Scientist: A tryptophan sits in a loop of our target, a PepSY-like domain-containing protein from Corallibacter sp., beside strands rich in acidic residues. The target sequence is MKKQVLIFAATICIAISGQSQDLAQNQVPSVILNTFNNSFPKASDIEWEMDGVLYNVDFEIGWNTDHEIWYNSQGVLVRHKEDITKDELPKVVMNRLKANFKGYAIDDIERMTDEDKISYKIELNTFTRQDLDVIIDQQGNLISKMLD

The starting design, a 76-residue minibinder, is DRREAFRELRRLLKQLTREQRREVRKIVIQMRGSDLASPSERLDIIERHFERLKAQGVSQELADRIAELLYRIFGQ

A model of the two together, with the target as the first chain:
Amino acid sequence: MKKQVLIFAATICIAISGQSQDLAQNQVPSVILNTFNNSFPKASDIEWEMDGVLYNVDFEIGWNTDHEIWYNSQGVLVRHKEDITKDELPKVVMNRLKANFKGYAIDDIERMTDEDKISYKIELNTFTRQDLDVIIDQQGNLISKMLD
Amino acid sequence: DRREAFRELRRLLKQLTREQRREVRKIVIQMRGSDLASPSERLDIIERHFERLKAQGVSQELADRIAELLYRIFGQ
């Protein structure tokens, strides 16, 4: 019992120590794999890893749309990050961008759903000033502004 | 035509890494227009993205071919 716990802990420590190796598909619980495959049958470039107690999957849809999902051990989706287009932004978010960031080009947009809370990470690029990453919630509130 | 250019672009994108495709995505975003920046500002940003694409290991020849295809698709 102690030897198996130690071996299991050593395996976790190796994964936590930043190995670039993803989880193999056979290391992912079947409830999670079934949920994922049913939800995203056209996913490509699929990579699994542990993130704490959560199972993280990074994948593509189409040629250029990145997704990242975190499942708990029961197969419940607890976080989702996905590339979206500016046409998918709520109007209130676009209005915040127009009010505060005129002169920046909108680049990548990532929608983050954390359980039932939605926020948007927006890359704002400029030639003459510092590039920015901003986070705006679904009500249009500026949550974070970071230099890129 | 644009459909043929699109098909060739998709074939070339399969040769790129995920990071390189992400850079191409950023170029396409700027070619389709911006709500906040002028056309000349977007052009400068497009050029910067092409330089990043080459810094990530895409050859000058492949970058030029991608640029040509993107111009045929979006360059109106």
């Amino acid at each position: 019992m102690k030897k198996q716990v130690l071996i299991f802990a050593a395996t976790i420590c190796i994964a936590i120590s930043g190995q670039s190796q993803d989880l193999a598909q056979n290391q992912v619980p079947s409830v999670i794999l079934n949920t994922f495959n049913n939800s995203f049958p056209k996913a490509s470039d699929i990579e699994w890893e542990m993130d704490g107690v959560l199972y993280n999957v990074d994948f593509e849809i189409g040629w250029n749309t990145d997704h990242e999902i975190w499942y708990n051990s029961q197969g419940v989706l607890v976080r989702h990050k996905e590339d979206i287009t500016k046409d998918e932004l709520p109007k209130v978010v676009m209005n915040r961008l127009k009010a505060n960031f005129k002169g920046y080009a909108i680049d990548d947009i990532e929608r983050m759903t954390d359980e039932d809370k939605i926020s948007y990470k927006i890359e704002l690029n400029t030639f003459t000033r510092q590039d920015l990453d901003v986070i705006i919630d679904q009500q249009g509130n500026l949550i974070s502004k970071m230099l890129d | 035509d644009r459909r043929e250019a699109f098909r060739e672009l998709r074939r070339l994108l399969k040769q790129l890494t995920r990071e390189q495709r992400r850079e191409v995505r950023k170029i396409v975003i700027q070619m389709r227009g911006s709500d906040l920046a002028s056309p000349s500002e977007r052009l400068d940003i497009i050029e910067r993205h092409f330089e990043r694409l080459k810094a990530q290991g895409v050859s000058q020849e492949l970058a030029d071919r991608i640029a040509e295809l993107l111009y045929r698709i979006f360059g109106q």

Colleague: That tryptophan is W63. All structures and outcomes here are computed, so experiments could tell a different story. Mutations are in the binder, and the partners they touch are the target's. Each candidate is compared with the template, the best design so far.

Scientist: Take R25Q+K26R, in helix 2. R25 touches W63, N64, D83 and the I84 backbone, and pairs with D108. K26 lies against D107 and pairs with D108 and E123. Does predicted binding drop?

Colleague: Yes, sharply, and no reliable bound arrangement emerges. Position 26 stays positive, so the lost charge at 25 is the likelier cause, though neither mutation is tried alone.

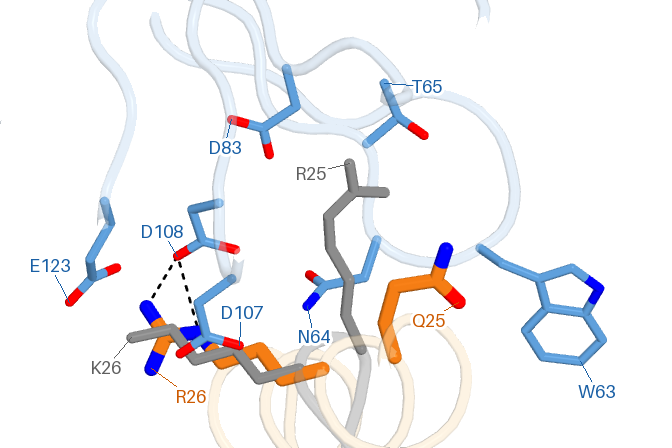
R25Q+K26R near the target's D83, D107 and D108, with old side chains gray, new ones orange and target residues blue. Only one of the repeated predictions is pictured each time, with dashes for its possible hydrogen bonds; the discussion ignores those that don't recur across predictions.

Scientist: In the binder's loop, A37 rests on A105. In helix 3, R48 bonds to the T126 backbone and pairs with D131. Is A37V+R48M good or bad for predicted binding?

Colleague: Good, and it becomes the template. V37 spreads across G103, Y104 and A105, while M48 only grazes N125. Valine's extra packing may outweigh the lost salt bridge, but the two effects aren't separated.

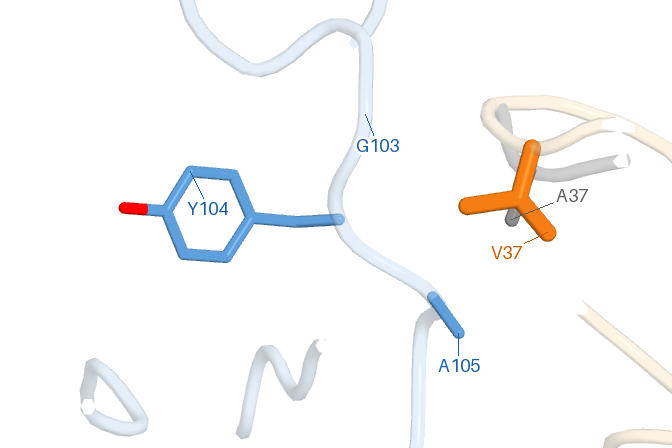
A37V beside the target's G103, Y104 and A105.

Scientist: In helix 2, R21 pairs with D45 and E60, and R22 with D66, D83 and D108. I claim R21P+R22M and the template are predicted to bind about equally. True or false?

Colleague: False; it fares far worse, with no trustworthy placement. Two positive charges leave an acidic surface, and proline may also distort the helix.

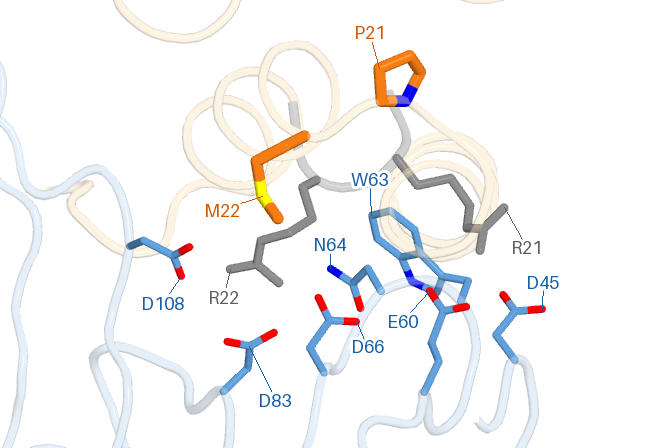
R21P+R22M laid onto the template's pose, near the target's D45, E60, D66, D83 and D108.

Scientist: The loop's S34 brushes K86, and D44 in helix 3 lies against F127. What does S34D+D44M do to predicted binding strength?

Colleague: It increases, giving a new template. D34 packs against K86, M44 keeps the F127 contact, and the binder's D35 gains a salt bridge to K98. An acid plausibly suits the nearby lysine, and methionine the aromatic ring; either could be responsible.

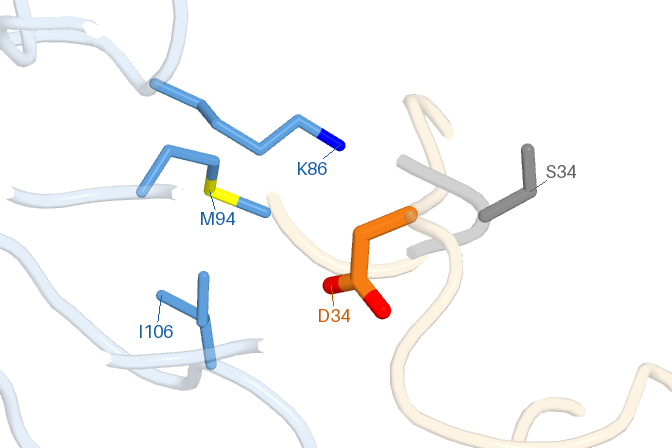
S34D near the target's K86, M94 and I106.

Scientist: R22 still has its three aspartates, and the loop's G33 bonds to K86 through its backbone. With R22L+G33S, does modelled binding drop?

Colleague: Yes, steeply, leaving no dependable pose. Leucine cannot pair with acids, and serine might restrict the loop.

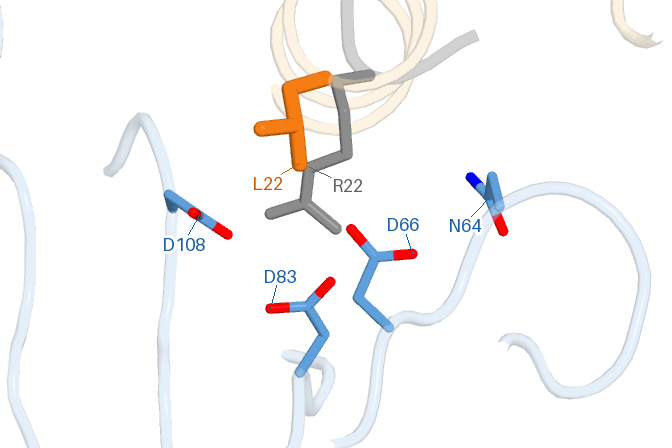
R22L near the target's D66, D83 and D108.

Scientist: The loop's L36 nestles against L97, K98 and I106, and shares a backbone hydrogen bond with G103. Is L36E good or bad in the predictions?

Colleague: Very bad. E36 holds no lasting contact. This single mutation suggests a hydrophobic pocket where a carboxylate is costly to bury.

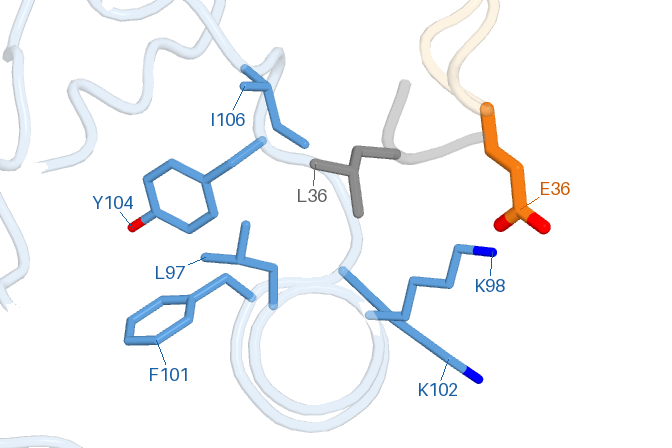
L36E near the target's L97, K98 and I106.

Scientist: Now R22Y alone, replacing the arginine that bridges D66, D83 and D108. True or false: predicted binding is about equal to the template's?

Colleague: False; it is much weaker. Y22 touches all three aspartates and hydrogen-bonds to D83 and D108, but the salt bridges are gone. Filling the space with a neutral group apparently cannot replace the charge.

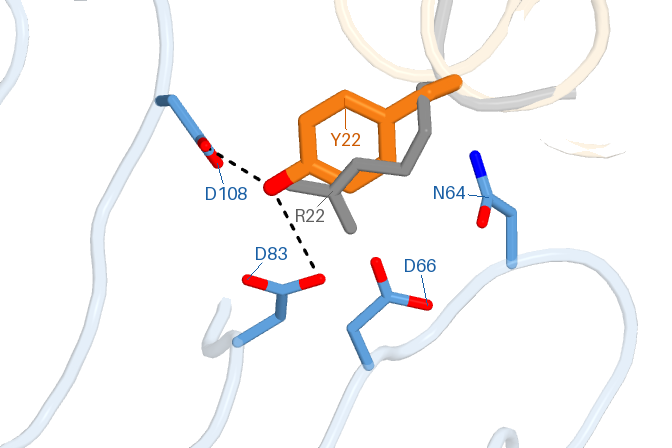
R22Y among the target's D66, D83 and D108.

Scientist: R18 in helix 2 pairs with D58 and D66 and bonds to the backbone of D45 and F59. D35 pairs with K98 and bonds to K102, and H49 in helix 3 bonds to D107. What is the expected impact of R18T+D35L+H49Q?

Colleague: Binding strength falls heavily, and the binder cannot be placed with confidence. Threonine lacks arginine's reach and charge, which may matter, but three mutations share the blame.

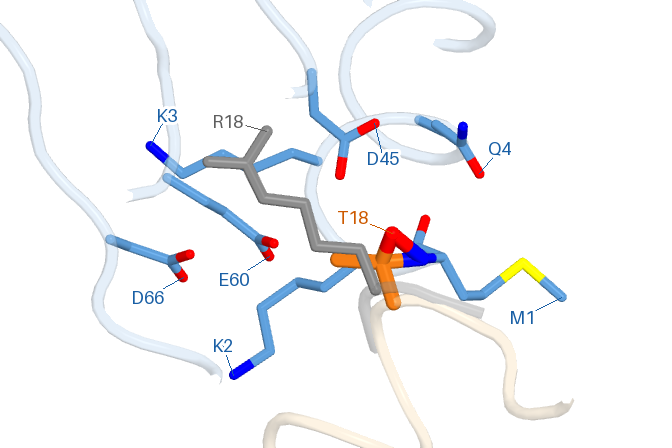
R18T near the target's D45, E60 and D66.

Scientist: R22K+Q30H alters the arginine among the three aspartates, plus a helix 2 glutamine bonded to D107 and the I106 backbone. Does computed binding drop?

Colleague: Yes, it drops. H30 keeps both bonds and adds packing, whereas K22 pairs only with D66. Arginine's broad charged tip probably spans the cluster better than lysine's, although H30 could contribute to the loss.

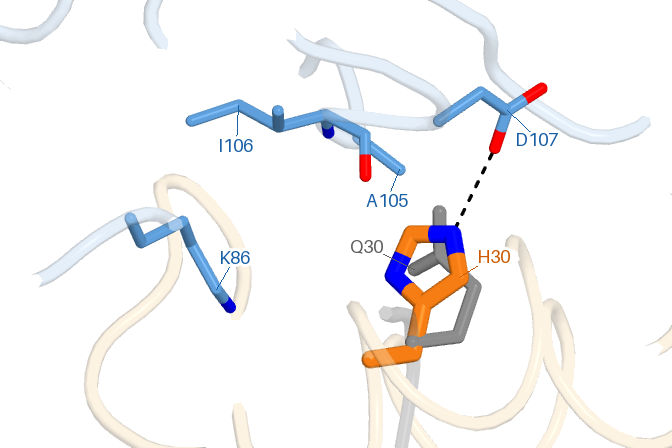
Q30H beside the target's A105, I106 and D107.

Scientist: The loop's D35 has its salt bridge to K98 and a backbone bond to K102. Good or bad for predicted binding: D35P?

Colleague: Good, so the template now carries it. P35 packs against K86, M94 and K98, and its neighbour D34 bonds to the I106 backbone. The ring seems to suit methionine and the lysines' hydrocarbon stems, and may stiffen the loop.

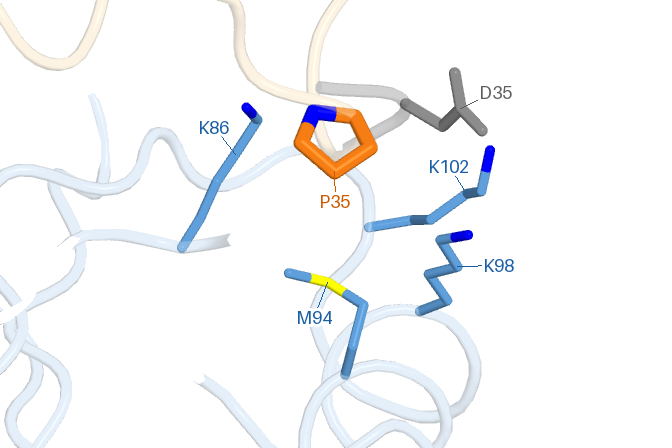
D35P near the target's K86, M94 and K98.

Scientist: R25 now pairs with D83 and D108 and bonds to the I84 backbone, D34 holds I106, and M44 touches F127. My claim is that R25I+D34Q+M44Y leaves predicted binding about equal.

Colleague: False; it is far worse, with no credible pose. Both candidates that neutralize position 25 lose their placement, which hints at its charge, though both carry other mutations.

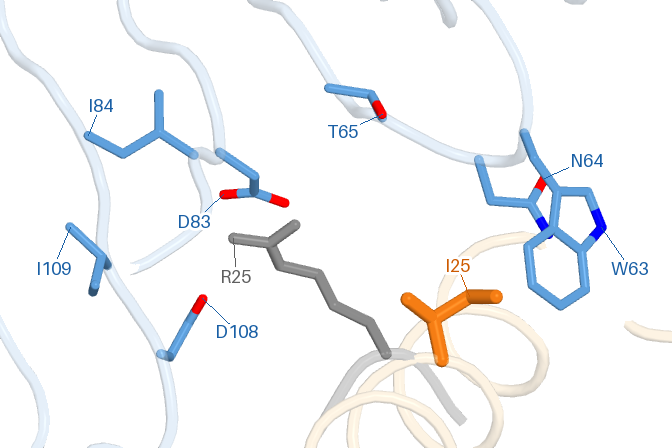
R25I near the target's D83, I84 and D108.

Scientist: In helix 1, R10 skims W63 and L13 packs against it. In helix 3, I45 touches A105, N125 and F127. How does R10A+L13A+I45F affect modelled binding strength?

Colleague: It increases, and all three enter the template. F45 keeps those partners and adds T126. A10 still skims W63, A13 still packs there, and the binder's L9 and R21 now do too. Smaller side chains may let the tryptophan settle closer, or the larger ring at 45 may help.

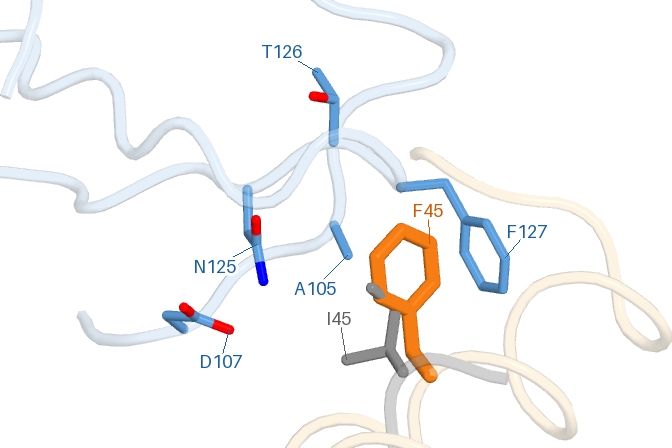
I45F beside the target's A105, N125, T126 and F127.

Scientist: R32, late in helix 2, bonds to K86 through its backbone, and F45 covers A105, N125, T126 and F127. Does R32L+F45H lower predicted binding?

Colleague: No, it holds steady, and the template stays. L32 only grazes K86, while H45 keeps all four partners, perhaps because it is also a flat ring.

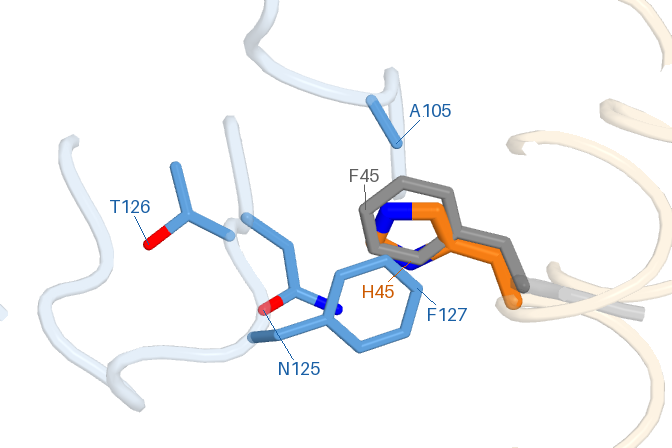
F45H against the target's A105, N125, T126 and F127.

Scientist: F6 in helix 1 hardly reaches W63, and F45 has those same four partners. Is F6K+F45H good or bad for expected binding?

Colleague: Neither, so the template is unchanged. K6 makes no stable contact, and H45 again covers the patch. Position 6 looks peripheral.

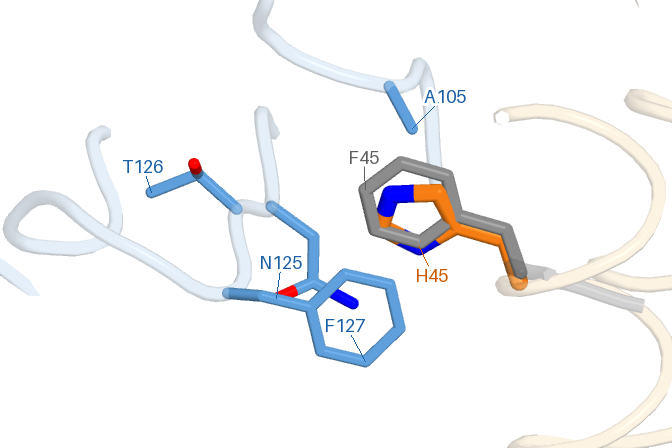
F45H with the target's A105, N125, T126 and F127.

Scientist: L36 sits against L97, K98 and I106, and M44 against F127. True or false: L36Q+M44F is predicted to bind about as well as the template?

Colleague: False; it does much worse. F44 still meets F127, but Q36 loses its hold and the binder's D34 lets go of I106. Together with L36E, this suggests the pocket disfavors polar groups, even uncharged ones.

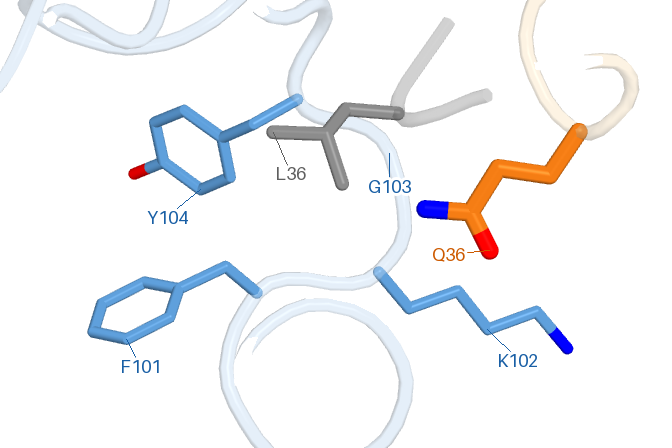
L36Q near the target's F101, K102, G103 and Y104, with the old binder laid onto the new pose.

Scientist: R21 pairs with D45 and E60 and touches W63, while R22 bridges its three aspartates. What is the predicted impact of R21L+R22D?

Colleague: Binding strength decreases greatly, and no convincing complex forms. Both positive charges go, and the acidic cluster probably repels D22.

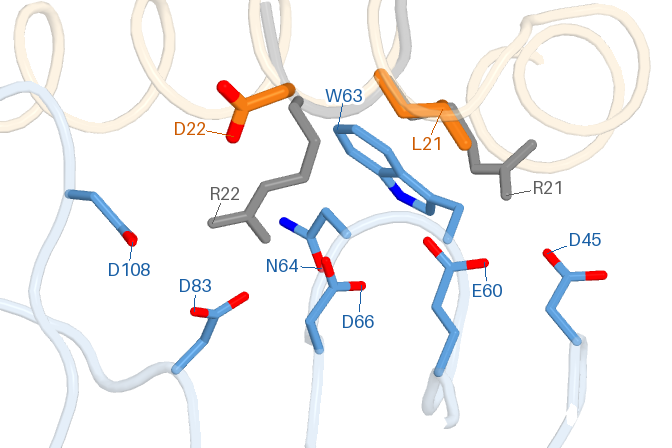
R21L+R22D laid onto the template's pose, near the target's D45, E60, D66, D83 and D108.

Scientist: L9 in helix 1 packs against W63, and R52 in helix 3 just brushes N125. Does computed binding drop with L9I+R52N?

Colleague: No, it stays level, and the template stands. I9 offers W63 a similar hydrophobic surface. N52 has no consistent partner, but there was apparently little to lose.

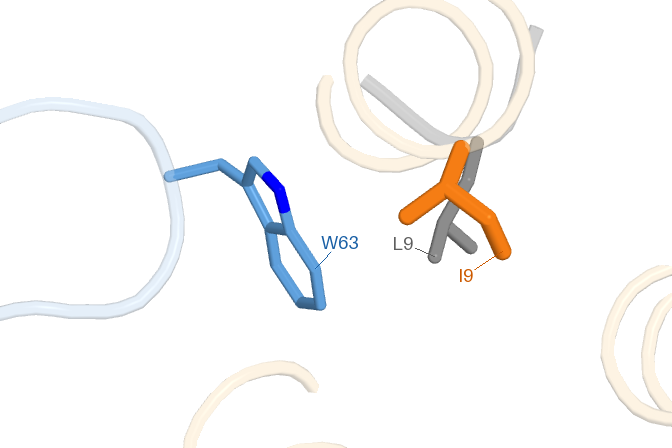
L9I beside the target's W63.

Scientist: R22 pairs with D66, D83 and D108, and R32's backbone bonds to K86. Is R22P+R32Q good or bad for predicted binding?

Colleague: Bad. Q32 keeps the backbone bond, but P22 loses steady contact and the binder's R21 leaves W63, so position 22 is the likely cause. The contacts don't explain why this costs less than R22Y.

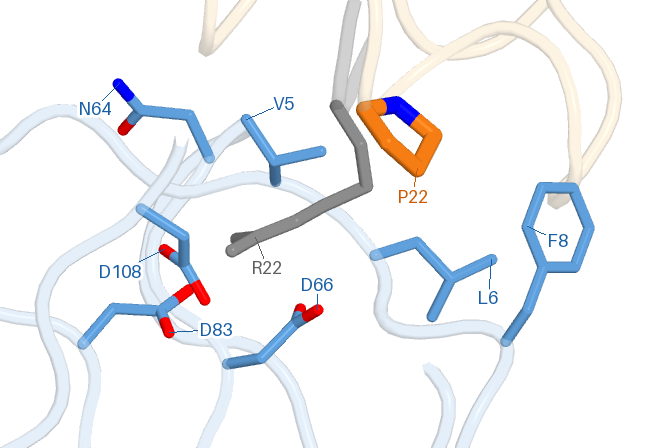
R22P near the target's D66, D83 and D108.

Scientist: Which design is best overall?

Colleague: The template carrying R10A+L13A+S34D+D35P+A37V+D44M+I45F+R48M. It is predicted to bind far better than the start, with a confidently modelled interface. Its sequence is DRREAFRELARLAKQLTREQRREVRKIVIQMRGDPLVSPSERLMFIEMHFERLKAQGVSQELADRIAELLYRIFGQ

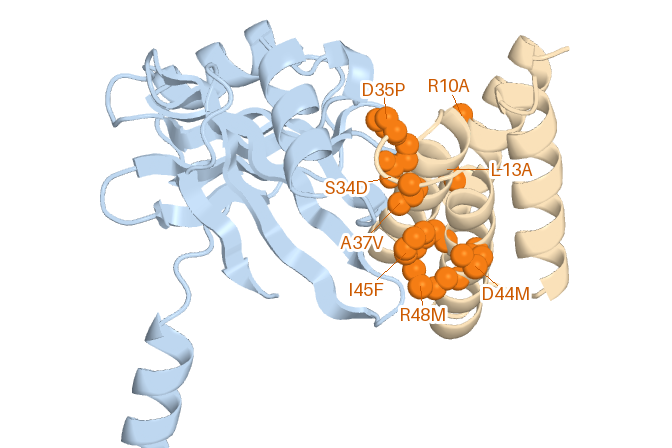
The whole final complex, with the target pale blue, the binder pale orange and side chains that differ from the start as orange spheres.

Scientist: So what does this target want from a binder?

Colleague: The predictions favor arginines at binder positions 18, 21, 22 and 25, facing the target's D45, D58, E60, D66, D83 and D108. The evidence is firmest at 22; the others change only alongside further mutations.

In the binder's loop, they favor leucine at 36 against the target's L97, K98 and I106, and proline at 35 against its M94 and the nearby lysines. Aspartate at 34, valine at 37 and methionine at 44 and 48 belong to improved candidates, without individual proof. The target's W63 accepts leucine or isoleucine at 9 with alanine at 13, and the patch around its F127 accepts phenylalanine or histidine at 45. Positions 6, 32 and 52 appear tolerant.

The predictions argue against neutralizing or reversing the charges of those four arginines, putting proline among them, or placing a polar side chain at 36.